Q: The target is a protein N-acetyltransferase of the RimJ/RimL family from Paracoccaceae, and the binder is a 64-residue minibinder. What are the starting sequences?

A: Both chains are listed here, and every structure and binding outcome discussed below is a computer prediction, not a laboratory measurement.
Target: MNRLTLDIPVVETERLVLRGARESDFEAYLAFDASERSRWVGGPNDRWTSWRKFLSTLGHWALHGYGLWTVELKASGAVAGRVGFNNHDGWLEPEIGWSIFDGFEGLGIAREAAEAALAYGARHFGIDGPISYIHPDNTRSAALAERLGARREREVEFFDAPCVVWRHPRRAEAAA
Starting binder: MKKKVEKYIKLVEKEMKKAKKRGKISPRELLIFAIWGYAVEPVEAGYPNSEKVKKAMEILDELL

The two are predicted to dock like this:
């Protein structure tokens, strides 16, 4: 009998725990997904769509062995966002993406989480030098991609919208 | 493939309603719902015959 498990690795940083999503995280995910801030990641969404997408993040881990982590603050246990890898249907390679929830912006959390995810993915998933798909008007995400050392690689159309493909640097010889 | 995906959407949604009434999702149910959620995403994006959907359907056949 084949058995699938949801054994999601835990990655710790100075301030953060990157961990598998739990059912109790859903209300924080929904608050972001129902807001205008989610417009660059397929939102705003109603509760049902947010729940289905939440489940999909767990399914991605189960089927690929990699996926999207919940970003938890060590100090408070608060759910501050999500970060991780996604392999979109019709695209050639995995992307890294990030969302920081209301009240946690401007604290360097997205950068700290994304750096840890990139290092872990290169070391453990064979995902070295991944991309990010960023709408040209999504200037906050573009700025973070630049700070992470990514460079614009090409322009494409993604789900009927213009998109810039950003290329993250390889970390093959870097320490985790 | 589209008809099979639609069948599983109805089946799993029914199971999710039951779990909601109980107020608790079992680990096995969570795995089933997660695989379903993974499969529905590409279908809603217009890719019902993708390798993601095929793989998810094979696993759901085994779990259900």
């Amino acid at each position: 009998m084949n058995r699938l498990t949801l054994d999601i690795p835990v990655v710790e940083t100075e301030r953060l725990v990157l961990r598998g999503a739990r059912e109790s995280d859903f209300e924080a995910y929904l608050a972001f997904d129902a807001s205008e801030r989610s417009r660059w990641v397929g939102g705003p969404n109603d509760r049902w769509t947010s729940w289905r997408k939440f489940l999909s993040t767990l399914g991605h881990w189960a089927l690929h062995g990699y996926g999207l982590w919940t970003v938890e603050l060590k100090a408070s246990g608060a759910v501050a966002g999500r970060v991780g890898f996604n392999n979109h249907d019709g695209w050639l390679e995995p992307e890294i993406g990030w969302s920081i929830f209301d009240g946690f912006e401007g604290l360097g959390i997205a950068r700290e989480a994304a750096e840890a995810a990139l290092a872990y993915g290169a070391r453990h998933f064979g995902i070295d030098g991944p991309i990010s798909y960023i709408h040209p008007d999504n200037t906050r995400s573009a700025a973070l991609a630049e700070r992470l050392g990514a460079r614009r690689e090409r322009e494409v159309e993604f789900f009927d919208a213009p998109c810039v493909v950003w290329r993250h640097p390889r970390r093959a010889e870097a320490a985790a | 493939m589209k008809k099979k995906v639609e069948k599983y959407i109805k089946l799993v949604e029914k199971e999710m309603k039951k779990a909601k009434k109980r107020g608790k999702i079992s680990p096995r149910e969570l795995l089933i719902f997660a695989i379903w959620g993974y499969a529905v995403e590409p279908v809603e994006a217009g890719y019902p015959n993708s390798e993601k959907v095929k793989k998810a359907m094979e696993i759901l056949d085994e779990l259900l």

Q: Start with Y47F, in the loop between the binder's second and third helices. Is binding gained or reduced?

A: Reduced, in the prediction. In the starting design Y47 only grazes the target's D89. With F47 the model no longer settles on a placement for the binder, so there are no new contacts to compare. The replacement removes a hydroxyl and leaves the ring, and losing that polar group beside an acidic residue may hurt. The original contact is so slight that this is a tentative reading. The baseline stays as it was.

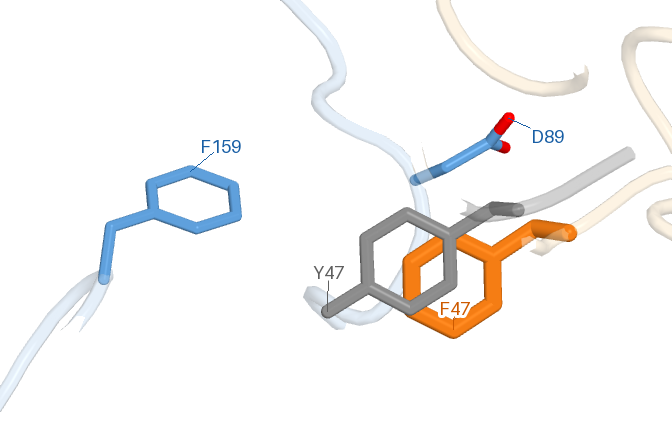
Close-up of Y47F, with the old side chain gray, the new one orange and the target's D89 and F159 blue. Each close-up shows one of several predicted models, with close polar atoms joined by dashes; the text counts only contacts that most of the models share.

Q: Next is V40S, on the binder's second helix. Does it favour or disfavour binding to the target?

A: It is predicted to disfavour binding. V40 lies against the target's R52 in the baseline, and the S40 variant gives no dependable arrangement in which to look for that contact. Serine is smaller and more polar, so it probably offers R52 less surface to rest on. The baseline is unchanged.

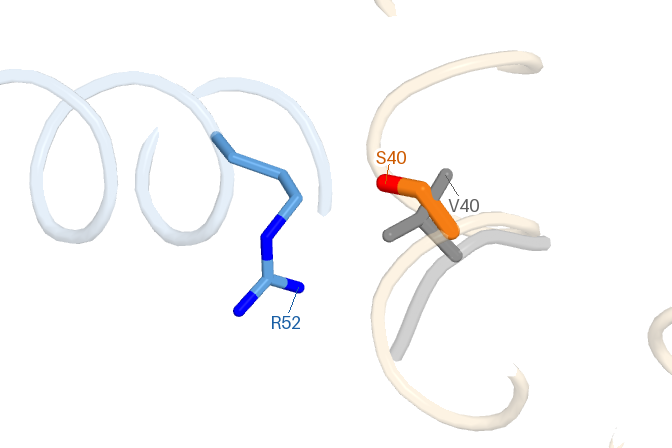
Close-up of V40S beside the target's R52.

Q: How does the P42L variant, also changed on helix 2, bind compared with the baseline?

A: Much more tightly, by prediction, and it becomes the new baseline. The replaced residue itself shows little: P42 brushes the target's D89, and so does L42. The gains appear at its neighbours. The binder's L31 now also reaches the target's L6, while E41 forms a salt bridge with R52 and rests against S56. Leucine's larger nonpolar side chain may help helix 2 settle, but the contacts don't show how.

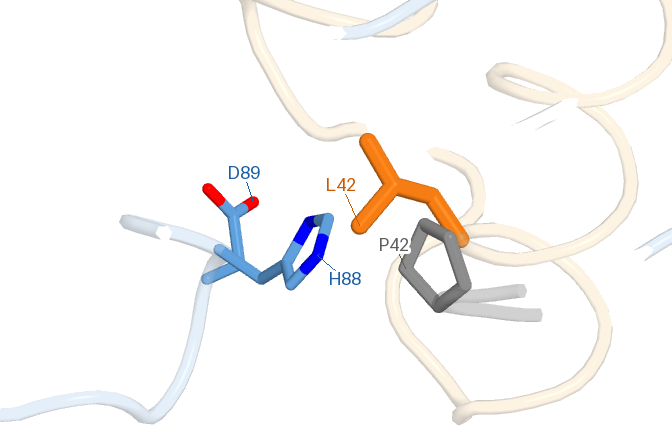
Close-up of P42L near the target's H88 and D89.

Q: Were the binder to carry L30F/Y38F, two replacements on helix 2, how would it fare?

A: Likely far worse than the baseline, which is kept. Before the change, L30 sits against the target's L6 and L58. Y38 nestles among G59, H60, L63 and H64, and also hydrogen-bonds to H64. The variant has no reliable predicted pose. Phenylalanine at 38 keeps the ring but cannot make the tyrosine hydroxyl's hydrogen bond, a plausible part of the loss. L30F adds bulk at the same time, so the blame can't be divided.

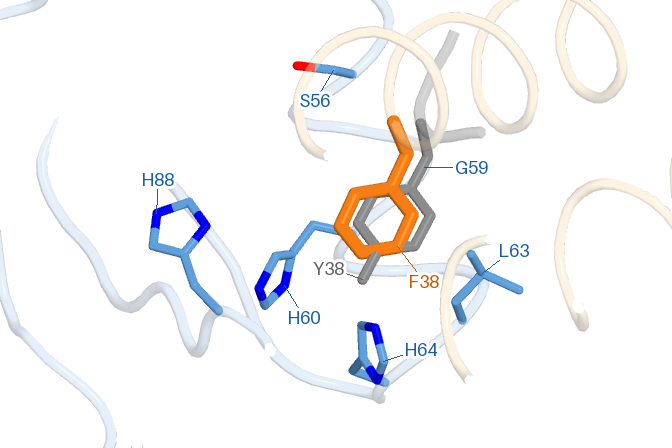
Close-up of Y38F among the target's S56, G59, H60, L63, H64 and H88.

Q: Is binding gained or reduced with F33M, in the middle of helix 2?

A: Reduced, according to the model. F33 packs against the target's L55, and M33 still does. Farther away, the binder's K55 loses its contact with the target's L63. Since methionine keeps the contact with L55, the likeliest difference is the missing aromatic ring, which may fill that spot better. The baseline holds.

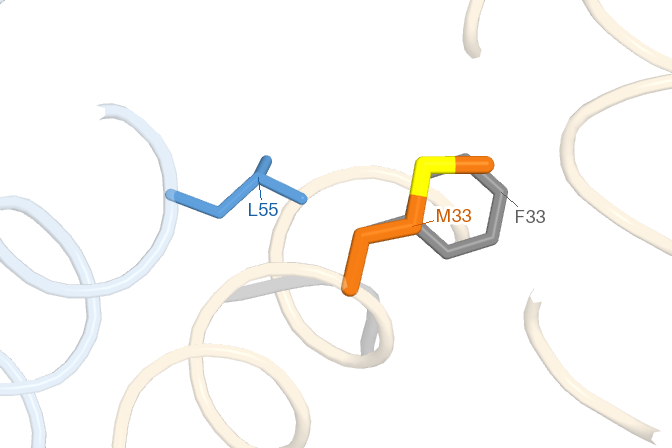
Close-up of F33M against the target's L55.

Q: Comment on F33L/E41A, which returns to position 33 and adds a second replacement on helix 2.

A: It is predicted to disfavour binding strongly, so the baseline stays. F33 covers the target's L55. E41 makes salt bridges with R52 and K53 and touches S56. The variant's position on the target is too uncertain to trace what replaces these contacts. Alanine has no charge to offer the two basic residues, which probably matters, but F33L changes a second contact and neither replacement is tested alone.

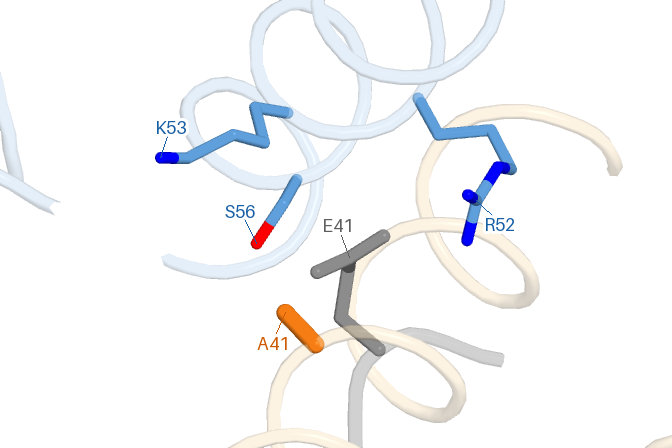
Close-up of E41A near the target's R52, K53 and S56.

Q: How does the E13D/L31V variant bind, with one replacement on helix 1 and one on helix 2?

A: Far more weakly than the baseline, in the prediction, and it is not carried forward. E13 merely skims the target's W48, whereas L31 packs against L4 and L6. The model finds no trustworthy pose for the pair. Both new side chains are shorter, and valine may fill the space by L4 and L6 less well. The two effects remain entangled.

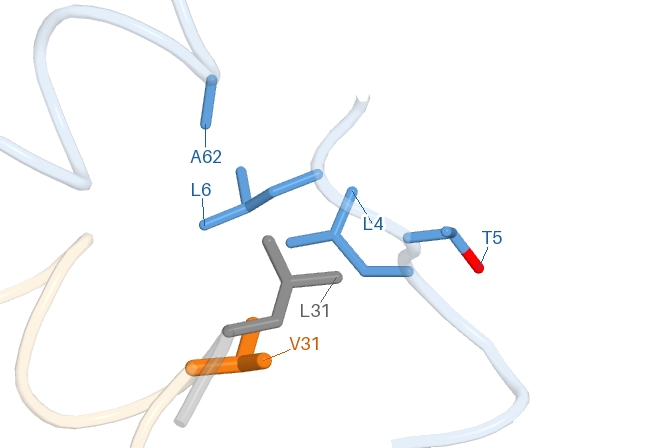
Close-up of L31V near the target's L4, T5, L6 and A62.

Q: Suppose the binder carries Y47F/K55E, pairing the earlier loop replacement with one on helix 3. How would it fare?

A: Likely better than the baseline, and it is carried forward. Y47 packs on the target's D89, and F47 keeps that contact while adding F159. Position 55 stays against L63 as either lysine or glutamate. Nearby, the binder's K52 gives up a salt bridge with D89, then packs on L63 and hydrogen-bonds to its backbone; W36 loses L55. The new aromatic contact with F159 may help. Y47F was unfavourable alone in the starting design, but that design lacked L42, so the credit can't be assigned to K55E or to the pairing.

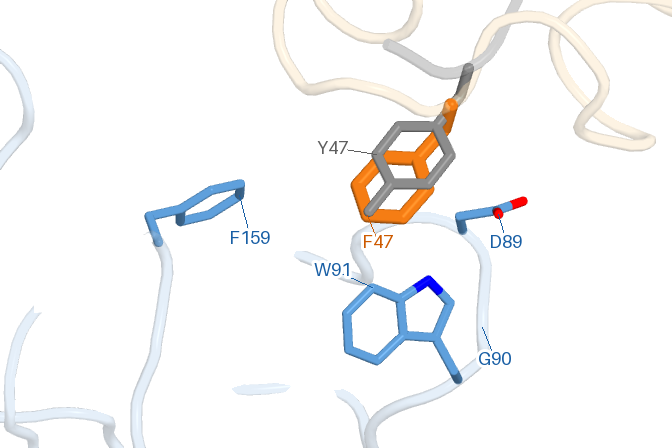
Close-up of Y47F near the target's D89, G90, W91 and F159.

Q: V40S comes up again, now on this newer baseline. Is binding gained or reduced?

A: Neither; the prediction is essentially unchanged, and the baseline remains. This time S40 still rests on the target's R52, as V40 does. The binder's E13 loses W48 and E44 loses its salt bridge with R52, apparently at no net cost. The retained contact may explain why serine is tolerated here, though it was unfavourable in the starting design.

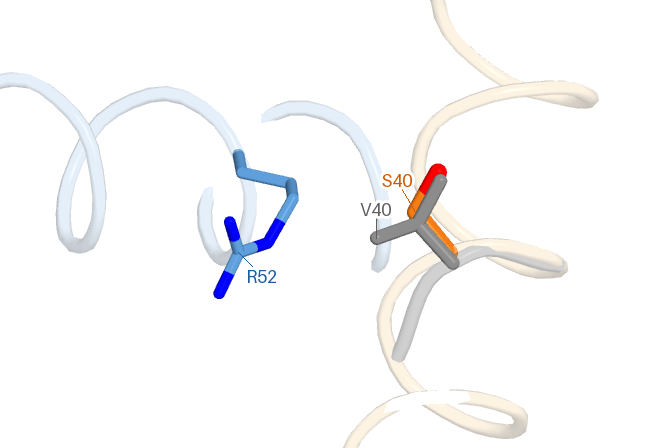
Close-up of V40S beside the target's R52 in the newer baseline.

Q: Does E13D/S50V, on helix 1 and in the loop before helix 3, favour binding?

A: No, it is predicted to disfavour it by a wide margin, and the baseline is kept. E13 packs on the target's W48, while S50 packs on D89 and hydrogen-bonds to it. Neither D13 nor V50 holds a steady contact. Valine's side chain cannot hydrogen-bond to D89, a likely contributor, but the shortened acid at 13 changes too, so the share of each is unknown.

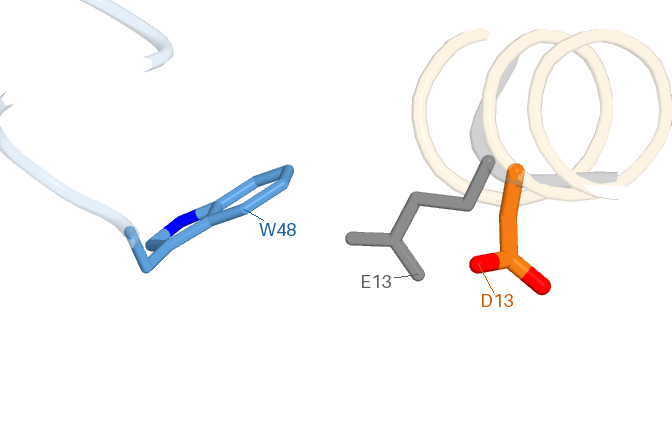
Close-up of E13D near the target's W48.

Q: How does the K20E/A56K variant, altered on helices 1 and 3, compare with the baseline?

A: It is predicted to bind much more weakly, so the baseline stands. Neither original residue does much: K20 just reaches the target's W51, and A56 lightly touches L63. The variant's pose can't be relied on. E20 would bring negative charge near the target's acidic E23, and K56 would put a long charged chain near nonpolar L63. Either could be unfavourable, and the data don't separate them.

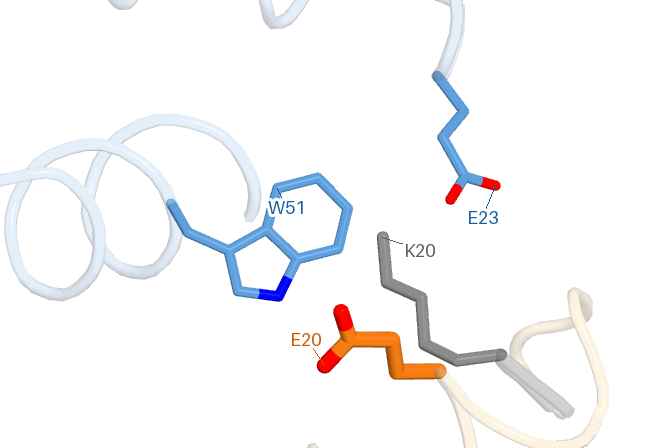
Close-up of K20E near the target's E23 and W51.

Q: Were the binder to carry I32M, on helix 2, how would it fare?

A: Likely better than the baseline, and it becomes the new one. Neither I32 nor M32 makes steady contact with the target. Elsewhere, the binder's W36 regains L55 and E13 loses W48. Any benefit is therefore probably indirect, and these shifts don't explain it fully.

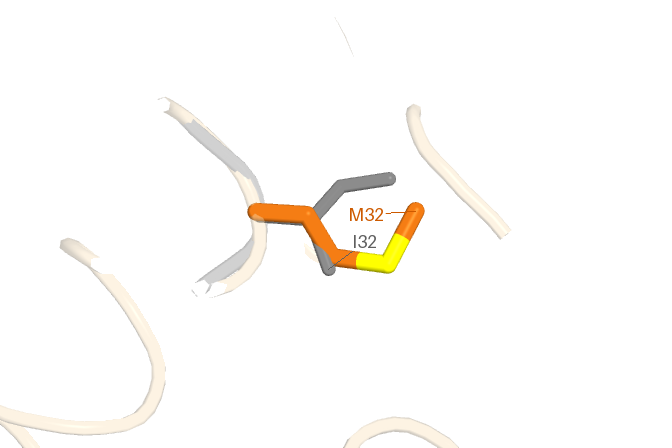
Close-up of I32M, with no target residue near enough to be drawn.

Q: Is binding gained or reduced with K4E, near the start of helix 1?

A: Neither; it is predicted to be about the same, and the baseline is retained. K4 and E4 both lie away from the target, so reversing the charge there probably has little to act on.

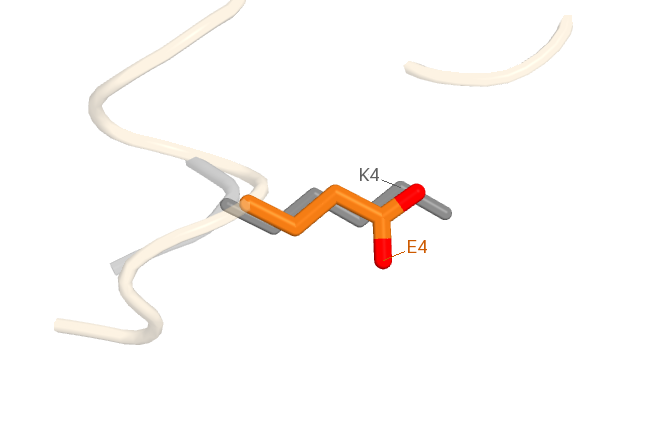
Close-up of K4E, with no target residue near enough to be drawn.

Q: What about E44W, towards the end of helix 2? Does it favour binding?

A: It is predicted to disfavour it, and the baseline stays. E44 forms a salt bridge with the target's R52. W44 packs on R52 instead, the binder's V40 loses its contact there, and E13 gains W48. Tryptophan brings surface but no negative charge to pair with the arginine, which may be why the exchange doesn't pay.

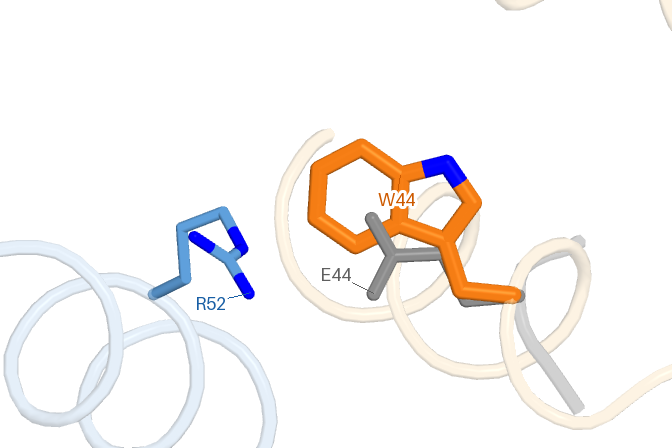
Close-up of E44W beside the target's R52.

Q: How does the P48S variant, changed in the loop after helix 2, bind?

A: Just as the baseline does, by prediction, so the baseline is unchanged. Neither P48 nor S48 has a steady contact with the target, which fits the lack of effect.

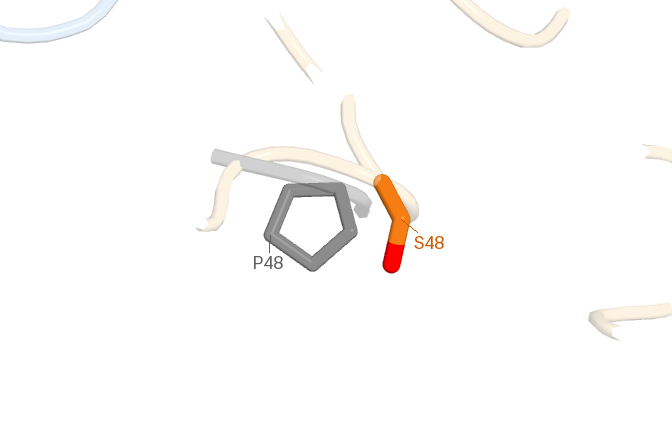
Close-up of P48S, with no target residue near enough to be drawn.

Q: And if the binder carried W36Y, on helix 2?

A: It would likely be on par with the baseline, which is kept. W36 packs on the target's W48, R52 and L55; the smaller Y36 keeps R52 and L55 but loses W48. The binder's E41 exchanges its salt bridges with R52 and K53 for a hydrogen bond to S56. Tyrosine is still aromatic, which may be enough here.

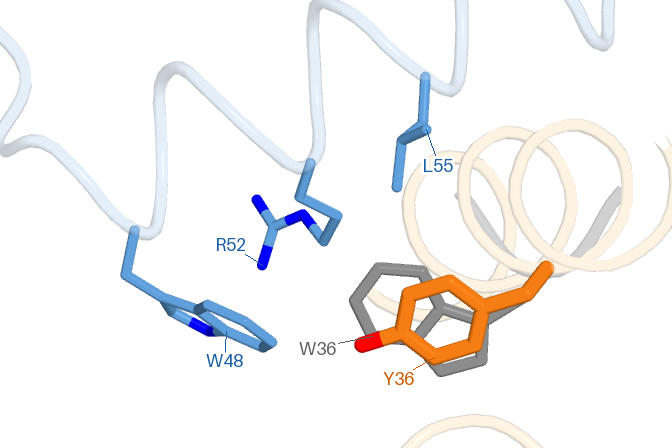
Close-up of W36Y near the target's W48, R52 and L55.

Q: Which design is best overall?

A: The baseline carrying P42L, Y47F, K55E and I32M, predicted to bind far better than the starting design.
Final binder: MKKKVEKYIKLVEKEMKKAKKRGKISPRELLMFAIWGYAVELVEAGFPNSEKVKEAMEILDELL

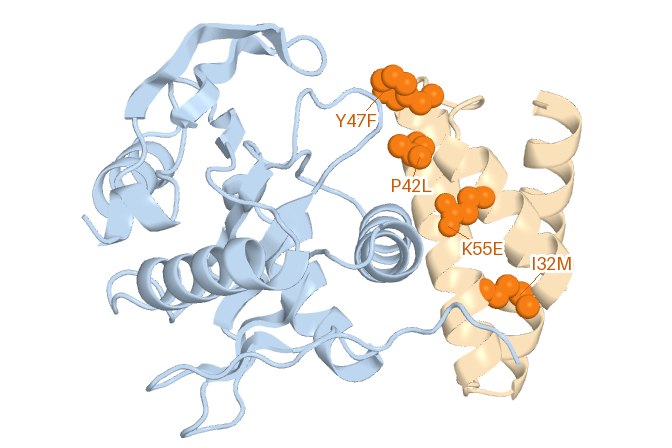
The whole final complex, with the target pale blue, the binder pale orange and the side chains that differ from the start shown as orange spheres.

Q: What does this target want from a binder?

A: The predictions favour a second helix that carries most of the interface. Its nonpolar side chains meet the target's leucines: L30 at L6 and L58, L31 at L6, A34 at L58 and I35 at L63. F33 covers L55, where methionine is less favourable. Position 36 accepts tryptophan or tyrosine. Y38 combines packing with a hydrogen bond to H64, and is best kept, although its loss was tested only alongside L30F.

The target's basic patch, R52 and K53, suits acidic side chains at 41 and 44. Tryptophan at 44 is unfavourable even though it touches R52; the evidence against alanine at 41 is clouded by F33L. Position 40 needs only modest contact with R52, and serine's effect there depends on the rest of the design.

Leucine at 42 is the clearest single gain, and in the final model it packs on H88. Around D89, S50 supplies a hydrogen bond and F47 adds packing, though F47 helps only in the variant that also has K55E. K52 reaches the backbone of L63. I32M helps without touching the target, while K4E and P48S, also away from it, change little.

The predictions advise against trimming the leucine contacts, removing acids that face R52, or combining E13D or K20E with the partners tried here. They don't show what E13D or K20E would do alone.